Interviewer: The target is a ribbon-helix-helix CopG domain-containing protein, or possibly one domain of it: MKKQRNKYIELRIPSKYKNVFYEKRELIKQEIDRILNSQREFKEIESNEIYDERVFFTIDELYYQKLKELANKYNMKISKLIRSIFFKLI

The starting binder is an antibody Fv: VH: EVQLVQSGAEVKKPGSSVKVSCKASGYTFTDHDISWVRQAPGQGLEWMGEIVIDLDIPYYAQKFQGRVTITADESTSTAYMELSSLRSEDTAVYYCARQDGYYDYFFYWGQGTLVTVSS VL: NFMLTQPHSVSESPGKTVTISCTRSSGKIRNAGAQWYQQRPGSAPTTVIYRSSERRSGVPDRFSGSIDSSSNSASLTISGLKTEDEADYYCQSYDVDENDTVFGGGTKLTVL

Structure prediction before any mutation:
């Protein structure tokens, strides 16, 4: 068995979405892959609500490097990137 | 009842290290993060970092990156903060505080630990 | 990273109302919210307001908190001032992108 070193990306979202965030983890990964492969335009998405819930997005080291490159491409933090994708999916 | 009990006051020389403990009781230790906050004499509160105990992941304020190490021991329900390369300006009261639930606030604080760095 | 700016001191007479401001330099305070802590000499801080406007259990309803998105600031308002309210008050907010927490510089409230 190959043990991948996990990366835990902490991000904050409105608390009402906590369960939905964890339910959509695989969809978030799929959307990141689609953006990476399709070179589609990506823009920051914000809510008007308080981001008072901590959630963690768990990935392996190889996927973390993909996220880092994508975040650099759009000049934003990885946590903001993941939050924006999540908001797109809800 | 939730309690955070810290180790006693310390007097240190410049260039040394200090390790402060914070023993938690009255709740499930892994359910809540622990933050460390310091306060120099006559000064304000300064967040140093935290540990996500369930995942064993520390986060550090940029000012302290490279000098602070925050750890936890689940078997003793104790969090630790170690500050190295001490200077006189590190003289402060050091608090541990429990981060409550899913909200980023500190309802429970330790009693504070005075660390004096003699110049 | 951001700063939270508070006045160094405020004073007011018993029975009056005081407002302590907390202005955030970058990042939207609307998304991060703000907390308020009271600290008396020799004691650890205690929470007064959390999630911008919620009072901790046991805090009198003469304490209130608010957010102003246009000025990117939080406010602590204490009405019906009592001499026991004399303390240092700190605001706190989070960097939702860096996952840091920041305290304001503190405000000494004097009740004359």
């Amino acid at each position: 068995m190959k043990k991948q070193r996990n990366k835990y990306i902490e991000l904050r979202i409105p608390s009402k979405y906590k369960n939905v965030f964890y339910e959509k983890r695989e969809l978030i990964k799929q959307e990141i892959d689609r953006i990476l492969n399709s070179q589609r335009e990506f823009k920051e998405i914000e809510s008007n609500e308080i981001y008072d819930e901590r959630v963690f997005f768990t990935i392996d080291e190889l996927y973390y490097q993909k996220l880092k490159e994508l975040a650099n491409k759009y000049n934003m933090k990885i946590s903001k990137l993941i939050r924006s994708i999540f908001f797109k999916l809800i | 009842e939730v309690q955070l009990v810290q180790s006693g006051a310390e007097v240190k020389k410049p260039g040394s290290s200090v390790k402060v403990s914070c023993k938690a009781s009255g709740y499930t230790f892994t359910d809540h993060d622990i933050s460390w906050v310091r306060q120099a004499p006559g000064q304000g509160l300064e967040w140093m970092g935290e540990i996500v105990i369930d995942l064993d992941i520390p986060y550090y304020a940029q000012k302290f990156q490279g000098r602070v190490t925050i750890t936890a021991d689940e078997s003793t329900s104790t969090a630790y903060m170690e500050l190295s390369s001490l200077r006189s300006e590190d003289t402060a009261v050091y608090y541990c505080a429990r981060q409550d639930g899913y909200y980023d606030y500190f309802f429970y604080w330790g009693q504070g630990t005075l660390v004096t760095v003699s110049s | 990273n951001f700063m939270l700016t508070q006045p160094h001191s405020v004073s007011e007479s018993p029975g009056k109302t005081v407002t302590i401001s907390c202005t955030r330099s970058s990042g939207k305070i609307r998304n991060a919210g703000a907390q308020w802590y009271q600290q008396r000499p020799g004691s650890a801080p205690t929470t007064v307001i959390y999630r911008s406007s919620e009072r901790r259990s046991g805090v009198p309803d003469r304490f209130s908190g608010s957010i102003d998105s246009s000025s990117n600031s939080a406010s602590l308002t204490i009405s019906g001032l009592k001499t026991e309210d004399e303390a240092d008050y700190y605001c706190q907010s989070y960097d939702v992108d860096e996952n840091d927490t920041v305290f304001g510089g503190g405000t000494k409230l004097t009740v004359l």

Where do the two meet?

Designer: Every structure and binding outcome here is computed, not measured. H: and L: mark the antibody's heavy and light chains, and target residues have no prefix. Numbering runs sequentially along each chain, without an antibody scheme.

The heavy chain covers target strands bearing Tyr8, Glu10, Arg12, Asp52, Arg54 and Phe56. The light chain follows the loop from Glu46 to Tyr51 and reaches a basic patch formed by Lys77, Lys80 and Arg83.

Interviewer: With that as the parent sequence, what does H:tyrosine 103 to arginine do?

Designer: H:Tyr103, in CDR-H3, rests against Asp52. The mutation is predicted to be harmless, but brings no gain. The arginine lies against Arg54 and makes no salt bridge, apparently trading one packing contact for another. The parent sequence stays.

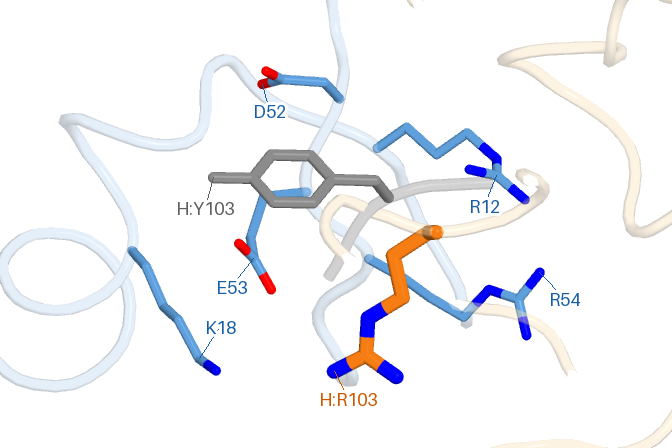
H:tyrosine 103 to arginine, with the old side chain gray, the new one orange, and target residues including Asp52, Glu53 and Arg54 blue. Only one of the repeated predictions is pictured each time, with dashes for its possible hydrogen bonds; some don't hold up in repeat predictions, and the text doesn't count them.

Interviewer: And L:asparagine 99 to lysine?

Designer: L:Asn99, in CDR-L3, touches Glu10 and hydrogen-bonds to its backbone. The variant comes out level in the prediction and is not kept. Lysine forms a salt bridge with Glu10 but sits near Arg12 and Arg54, so attraction and repulsion may cancel. Elsewhere, H:Glu50 loses its close approach to the like-charged Glu10, and L:Lys28 loses its salt bridge with Glu46.

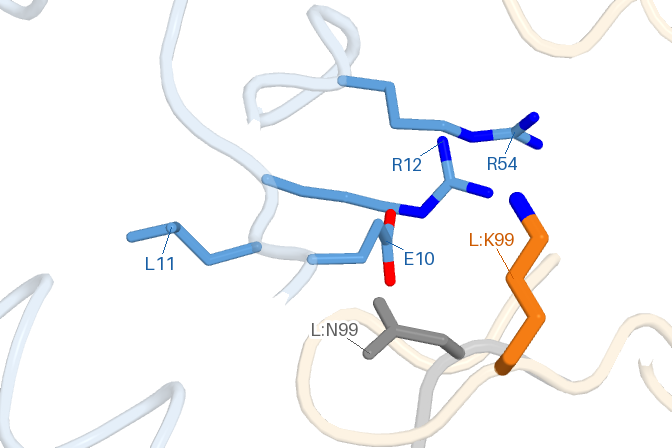
L:asparagine 99 to lysine, beside target Glu10, Arg12 and Arg54.

Interviewer: What about H:aspartate 33 to lysine?

Designer: H:Asp33, in CDR-H1, forms a salt bridge with Arg54. Reversing its charge leaves predicted binding about the same, so aspartate stays. Lysine pairs with Glu10 and lies against Arg54, close to that residue's charge and to Arg12. The original bridge seems replaceable.

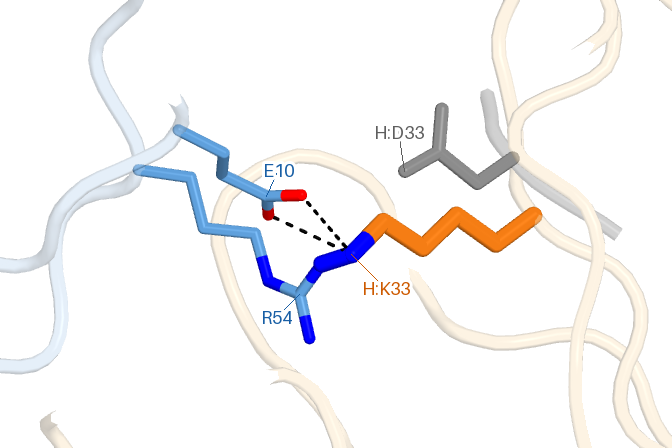
H:aspartate 33 to lysine, with target Glu10 and Arg54.

Interviewer: How does L:tyrosine 94 to arginine fare?

Designer: L:Tyr94, in CDR-L3, leans on Arg12. This mutation is predicted to be harmless and is not adopted. Arginine still touches Arg12, now with like charges adjacent, and H:Asp104 loses its salt bridge with Arg54. The contacts do not explain why this is tolerated.

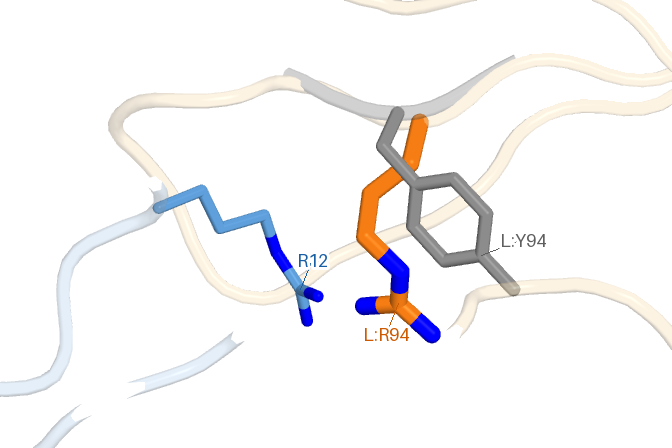
L:tyrosine 94 to arginine, next to target Arg12.

Interviewer: What happens with L:asparagine 31 to aspartate?

Designer: L:Asn31, in CDR-L1, hydrogen-bonds to the backbones of Ser47 and Glu49. It also lies against Tyr51, with a hydrogen bond between their main chains. The mutation is predicted to weaken binding greatly and is rejected. The antibody can no longer be placed reliably, so there are no new contacts to describe. Asparagine's amide can donate hydrogen bonds to backbone carbonyls, whereas aspartate's carboxylate cannot, and that probably costs the antibody an anchor.

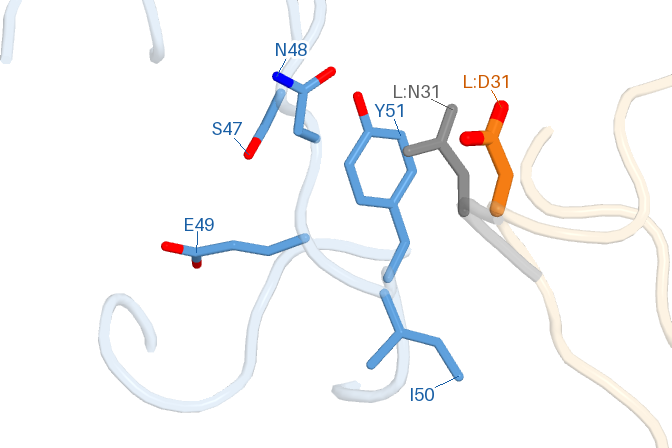
L:asparagine 31 to aspartate, with the target loop from Ser47 to Tyr51.

Interviewer: And L:asparagine 99 to proline?

Designer: This again replaces the asparagine bonded to the Glu10 backbone. The variant comes out ahead in the prediction and becomes the parent sequence. Proline only grazes Glu10 and Arg54, and L:Val96 loses contact with Arg12. H:Glu50 no longer crowds Glu10, but lysine did that too without benefit. Proline's restricted backbone may hold CDR-L3 in a useful shape, though the contacts alone do not explain the gain.

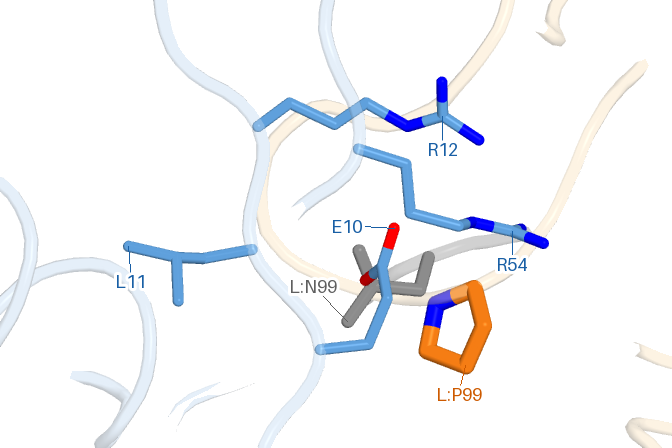
L:asparagine 99 to proline, with target Glu10, Arg12 and Arg54.

Interviewer: What does L:valine 96 to serine do?

Designer: L:Val96, also in CDR-L3, sits against Tyr51 and hydrogen-bonds through its backbone to Arg83. Serine is predicted to be harmful, so valine stays. The backbone bond survives but the Tyr51 contact disappears, suggesting that nonpolar packing against that ring matters.

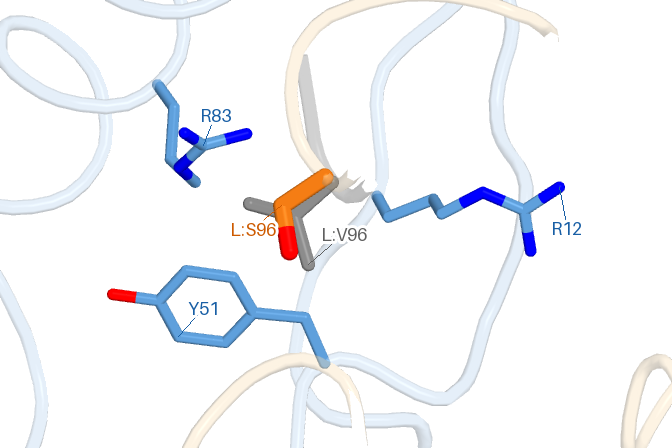
L:valine 96 to serine, among target Arg12, Tyr51 and Arg83.

Interviewer: How about H:aspartate 33 to isoleucine?

Designer: The aspartate is still paired with Arg54. Isoleucine is predicted to strengthen binding and joins L:Pro99 in the parent sequence. It lies against Arg54, while the backbone of L:Asp95 gains a hydrogen bond to Arg12. Arginine offers packing surface as well as charge, and isoleucine may use that surface without the cost of stripping water from a charged side chain.

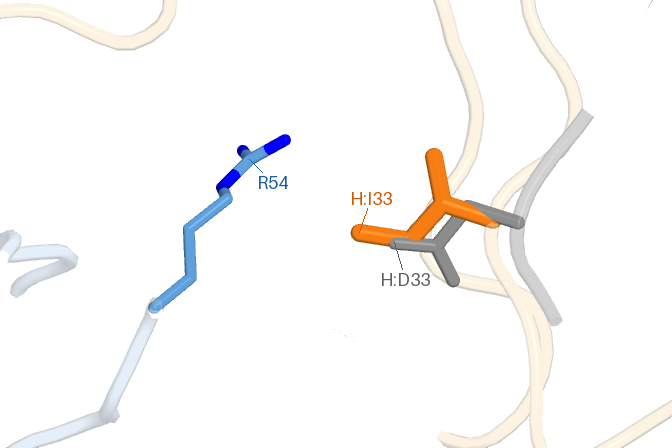
H:aspartate 33 to isoleucine, beside target Arg54.

Interviewer: And H:tyrosine 102 to glutamate?

Designer: In the current model, H:Tyr102 of CDR-H3 rests on Phe56. Predicted binding hardly changes, and tyrosine is retained. Glutamate only brushes Asp52 and Glu53, H:Tyr103 leaves Asp52, and the bond from L:Asp95 to Arg12 is lost. The ring at this position appears dispensable.

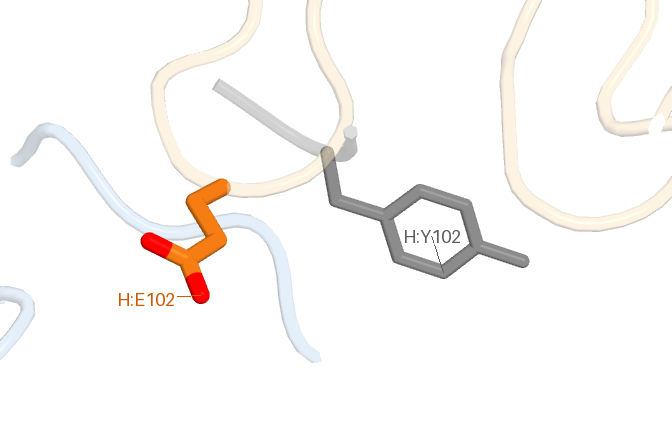
H:tyrosine 102 to glutamate, with the parent antibody superimposed on the variant's pose and no target residue drawn.

Interviewer: What comes of H:isoleucine 33 to glutamate?

Designer: H:Ile33 has its packing contact with Arg54. The variant comes out behind in the prediction, so isoleucine stays. Glutamate makes a salt bridge with Arg54, while L:Asp95 loses its bond to Arg12. Taken with aspartate and lysine, this suggests that a nonpolar side chain suits the position better than either charge.

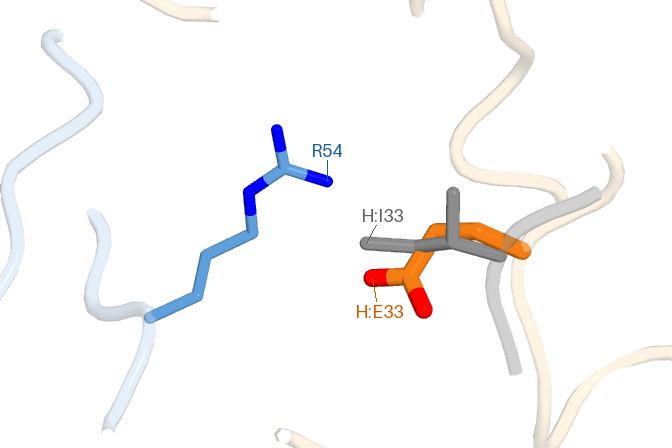
H:isoleucine 33 to glutamate, beside target Arg54.

Interviewer: What does H:tyrosine 103 to arginine do in this parent sequence?

Designer: The tyrosine now touches Ser15 and Asp52. Here the mutation is predicted to be helpful, and it is carried forward. Arginine lies along Asp52 and Glu53 and forms a salt bridge with Asp52, while L:Tyr94 gains contact with Tyr51. Earlier, the same mutation placed it against Arg54. The two intervening changes may have shifted the fit enough for it to reach the acidic pair.

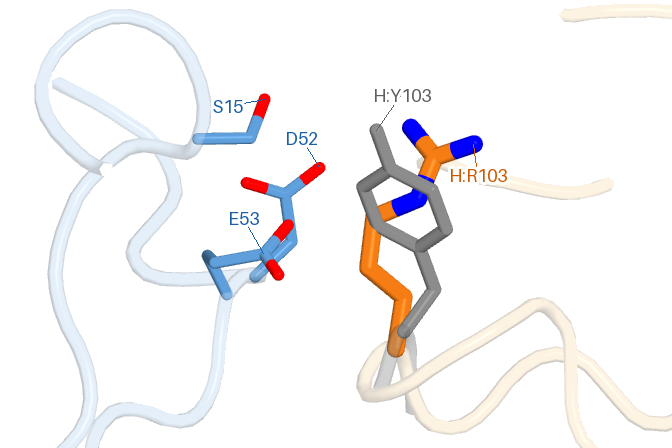
H:tyrosine 103 to arginine, with target Ser15, Asp52 and Glu53.

Interviewer: And L:arginine 51 to tyrosine?

Designer: L:Arg51, in CDR-L2, touches Ile50 and forms its own salt bridge with Asp52. Tyrosine is predicted to weaken binding and is dropped. It touches and hydrogen-bonds to Asp52, while H:Arg103 switches to Glu53. Asp52 thus loses both positive partners, which probably outweighs a new backbone hydrogen bond from L:Glu98 to Arg12.

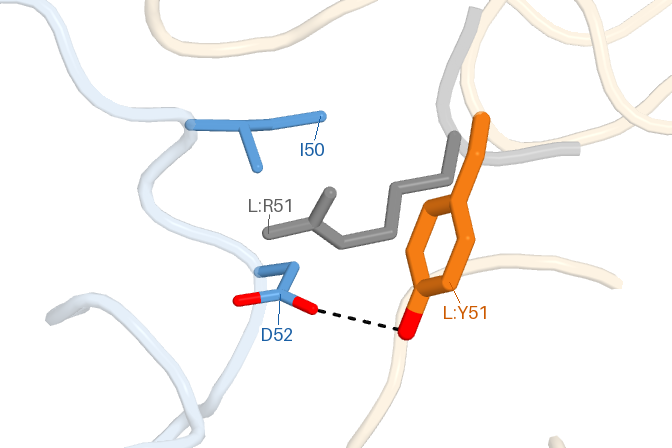
L:arginine 51 to tyrosine, next to target Ile50 and Asp52.

Interviewer: What about its neighbor, L:serine 52 to tyrosine?

Designer: L:Ser52 scarcely reaches Ile50. The variant ties with the parent sequence in the prediction, and serine stays. Tyrosine settles against Ile50, but H:Arg103 loses its bridge to Asp52. The two effects may offset each other, or both may be small.

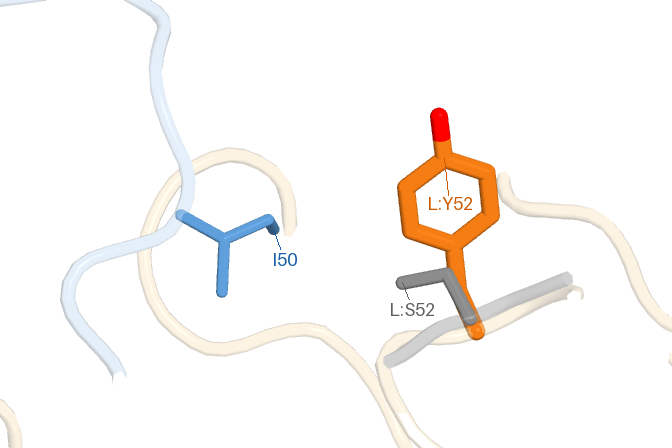
L:serine 52 to tyrosine, beside target Ile50.

Interviewer: How does L:tyrosine 94 to serine fare?

Designer: By now L:Tyr94 contacts both Arg12 and Tyr51, and hydrogen-bonds to the Tyr51 backbone. Serine is predicted to be harmless, though it is not adopted. It makes only glancing contact with Arg12, but L:Val96 now touches that residue, perhaps compensating. H:Arg103 also moves its salt bridge from Asp52 to Glu53.

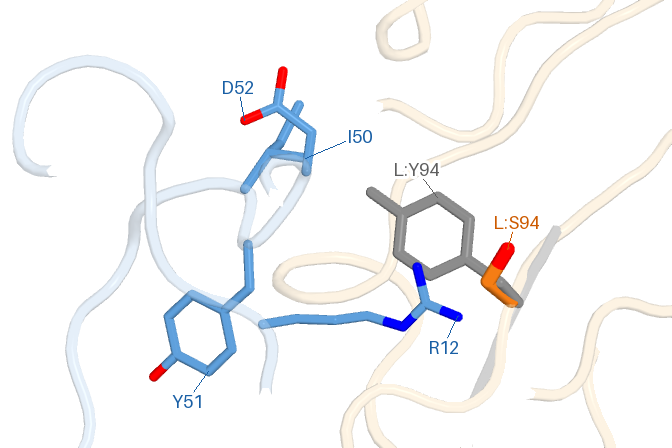
L:tyrosine 94 to serine, with target Arg12, Ile50, Tyr51 and Asp52.

Interviewer: What happens with H:tyrosine 102 to aspartate?

Designer: H:Tyr102 now lies against Arg54 and Phe56 and shares a main-chain hydrogen bond with Arg54. The mutation is predicted to be harmful and is set aside. Aspartate keeps both Arg54 contacts and gains a salt bridge with Lys18, but leaves Phe56 and sits close to Glu53. Glutamate was tolerated in an earlier parent sequence, so the likely problem is where the shorter side chain holds its charge, beside another acid.

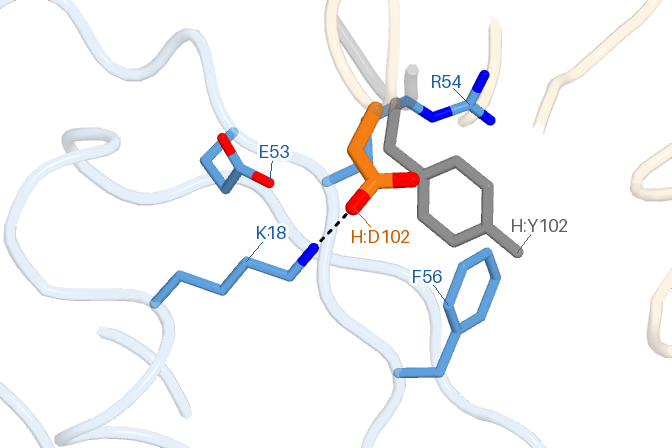
H:tyrosine 102 to aspartate, among target Lys18, Glu53, Arg54 and Phe56.

Interviewer: And H:tyrosine 102 to lysine?

Designer: The tyrosine starts with those same Arg54 and Phe56 contacts. Binding is predicted to stay about the same, and the parent sequence stands. Lysine keeps the main-chain bond and touches Phe56, so its long hydrocarbon stem may stand in for the ring.

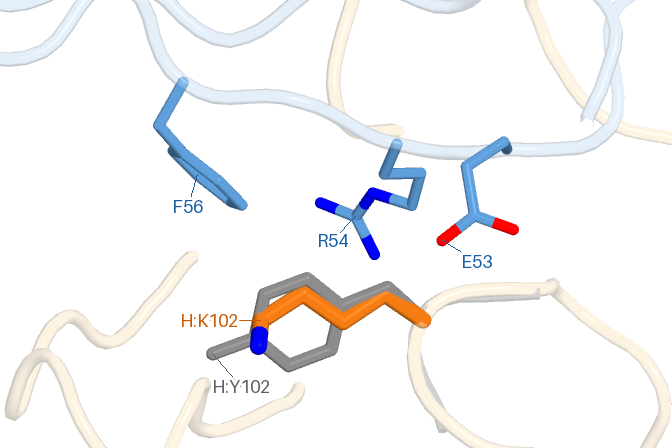
H:tyrosine 102 to lysine, with target Glu53, Arg54 and Phe56.

Interviewer: What does H:glutamate 50 to glutamine do?

Designer: H:Glu50, in CDR-H2, forms a salt bridge with Arg54. The variant comes out even in the prediction and is not kept. Glutamine hydrogen-bonds to Arg54 instead. L:Pro99 gains backbone bonds to Arg12 and Arg54, while H:Ile33 loses contact with Arg54 and H:Tyr59 with Phe56. With those adjustments, a neutral polar partner seems sufficient.

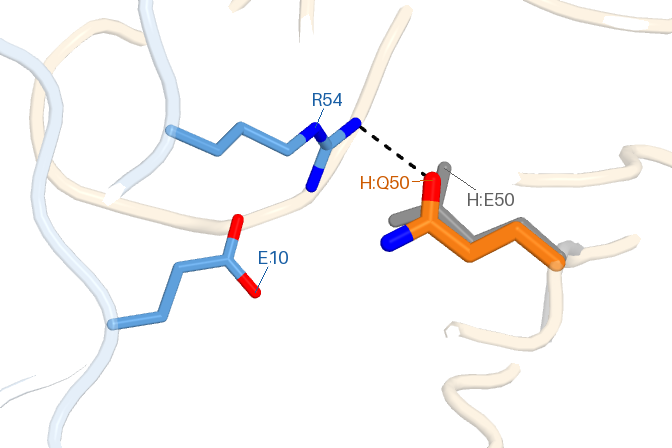
H:glutamate 50 to glutamine, beside target Glu10 and Arg54.

Interviewer: And L:tyrosine 94 to arginine in the present parent sequence?

Designer: The tyrosine holds Arg12 and Tyr51, including the backbone of the latter. This time the variant comes out behind in the prediction, so tyrosine stays. Arginine touches Arg12, loses Tyr51, and brings positive charge near both Arg12 and Arg54. H:Asp104 again loses its bridge to Arg54, H:Tyr59 leaves Phe56, and H:Arg103 switches to Glu53. Serine gave up Tyr51 without penalty, so repulsion is the likelier cause, now involving two target arginines where the earlier variant met one.

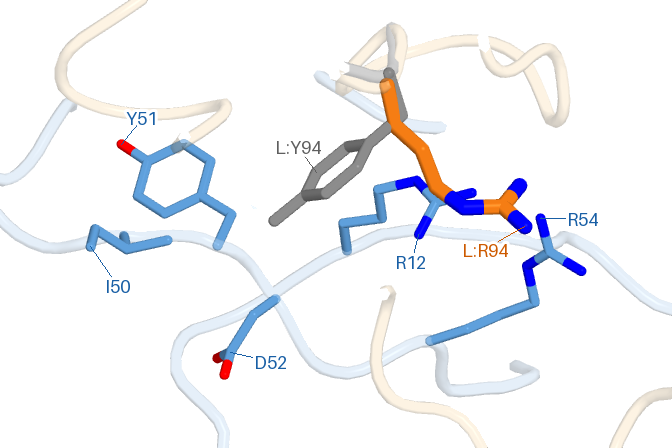
L:tyrosine 94 to arginine, with target residues including Arg12, Tyr51 and Arg54.

Interviewer: Which design is best overall?

Designer: The one combining L:asparagine 99 to proline, H:aspartate 33 to isoleucine and H:tyrosine 103 to arginine. It comes out far ahead of the start in the prediction, with a confidently modelled interface. Its sequence is: VH: EVQLVQSGAEVKKPGSSVKVSCKASGYTFTDHIISWVRQAPGQGLEWMGEIVIDLDIPYYAQKFQGRVTITADESTSTAYMELSSLRSEDTAVYYCARQDGYRDYFFYWGQGTLVTVSS VL: NFMLTQPHSVSESPGKTVTISCTRSSGKIRNAGAQWYQQRPGSAPTTVIYRSSERRSGVPDRFSGSIDSSSNSASLTISGLKTEDEADYYCQSYDVDEPDTVFGGGTKLTVL

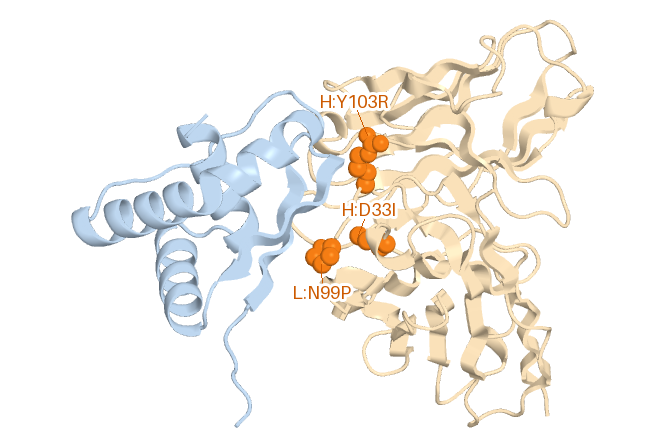
The whole final complex, with the target pale blue, the antibody pale orange, and side chains that differ from the start as orange spheres.

Interviewer: So what does this target want from a binder?

Designer: Along the target loop, the predictions favor an amide at L:Asn31 to bond with the backbone and a nonpolar side chain at L:Val96 against Tyr51. They favor positive charge facing Asp52 and Glu53, from L:Arg51 and, when it can reach, H:Arg103. Around Arg54 they prefer a hydrophobic H:Ile33 and a rigid L:Pro99, and accept either an acid or an amide at H:Glu50.

The model also places H:Val52, H:Leu55 and H:Ile57 over Tyr8 and Phe56, pairs H:Asp104 with Arg12 and Arg54, and sets L:Asp97 and L:Glu98 against the basic patch, although no variant tests those positions.

The predictions argue against aspartate in place of L:Asn31 above all. They also disfavor a charged replacement for H:Ile33, serine for L:Val96 and tyrosine for L:Arg51. H:Tyr102 and L:Tyr94 can each lose their ring, but avoid aspartate at the first, beside Glu53, and arginine at the second, beside Arg12 and Arg54.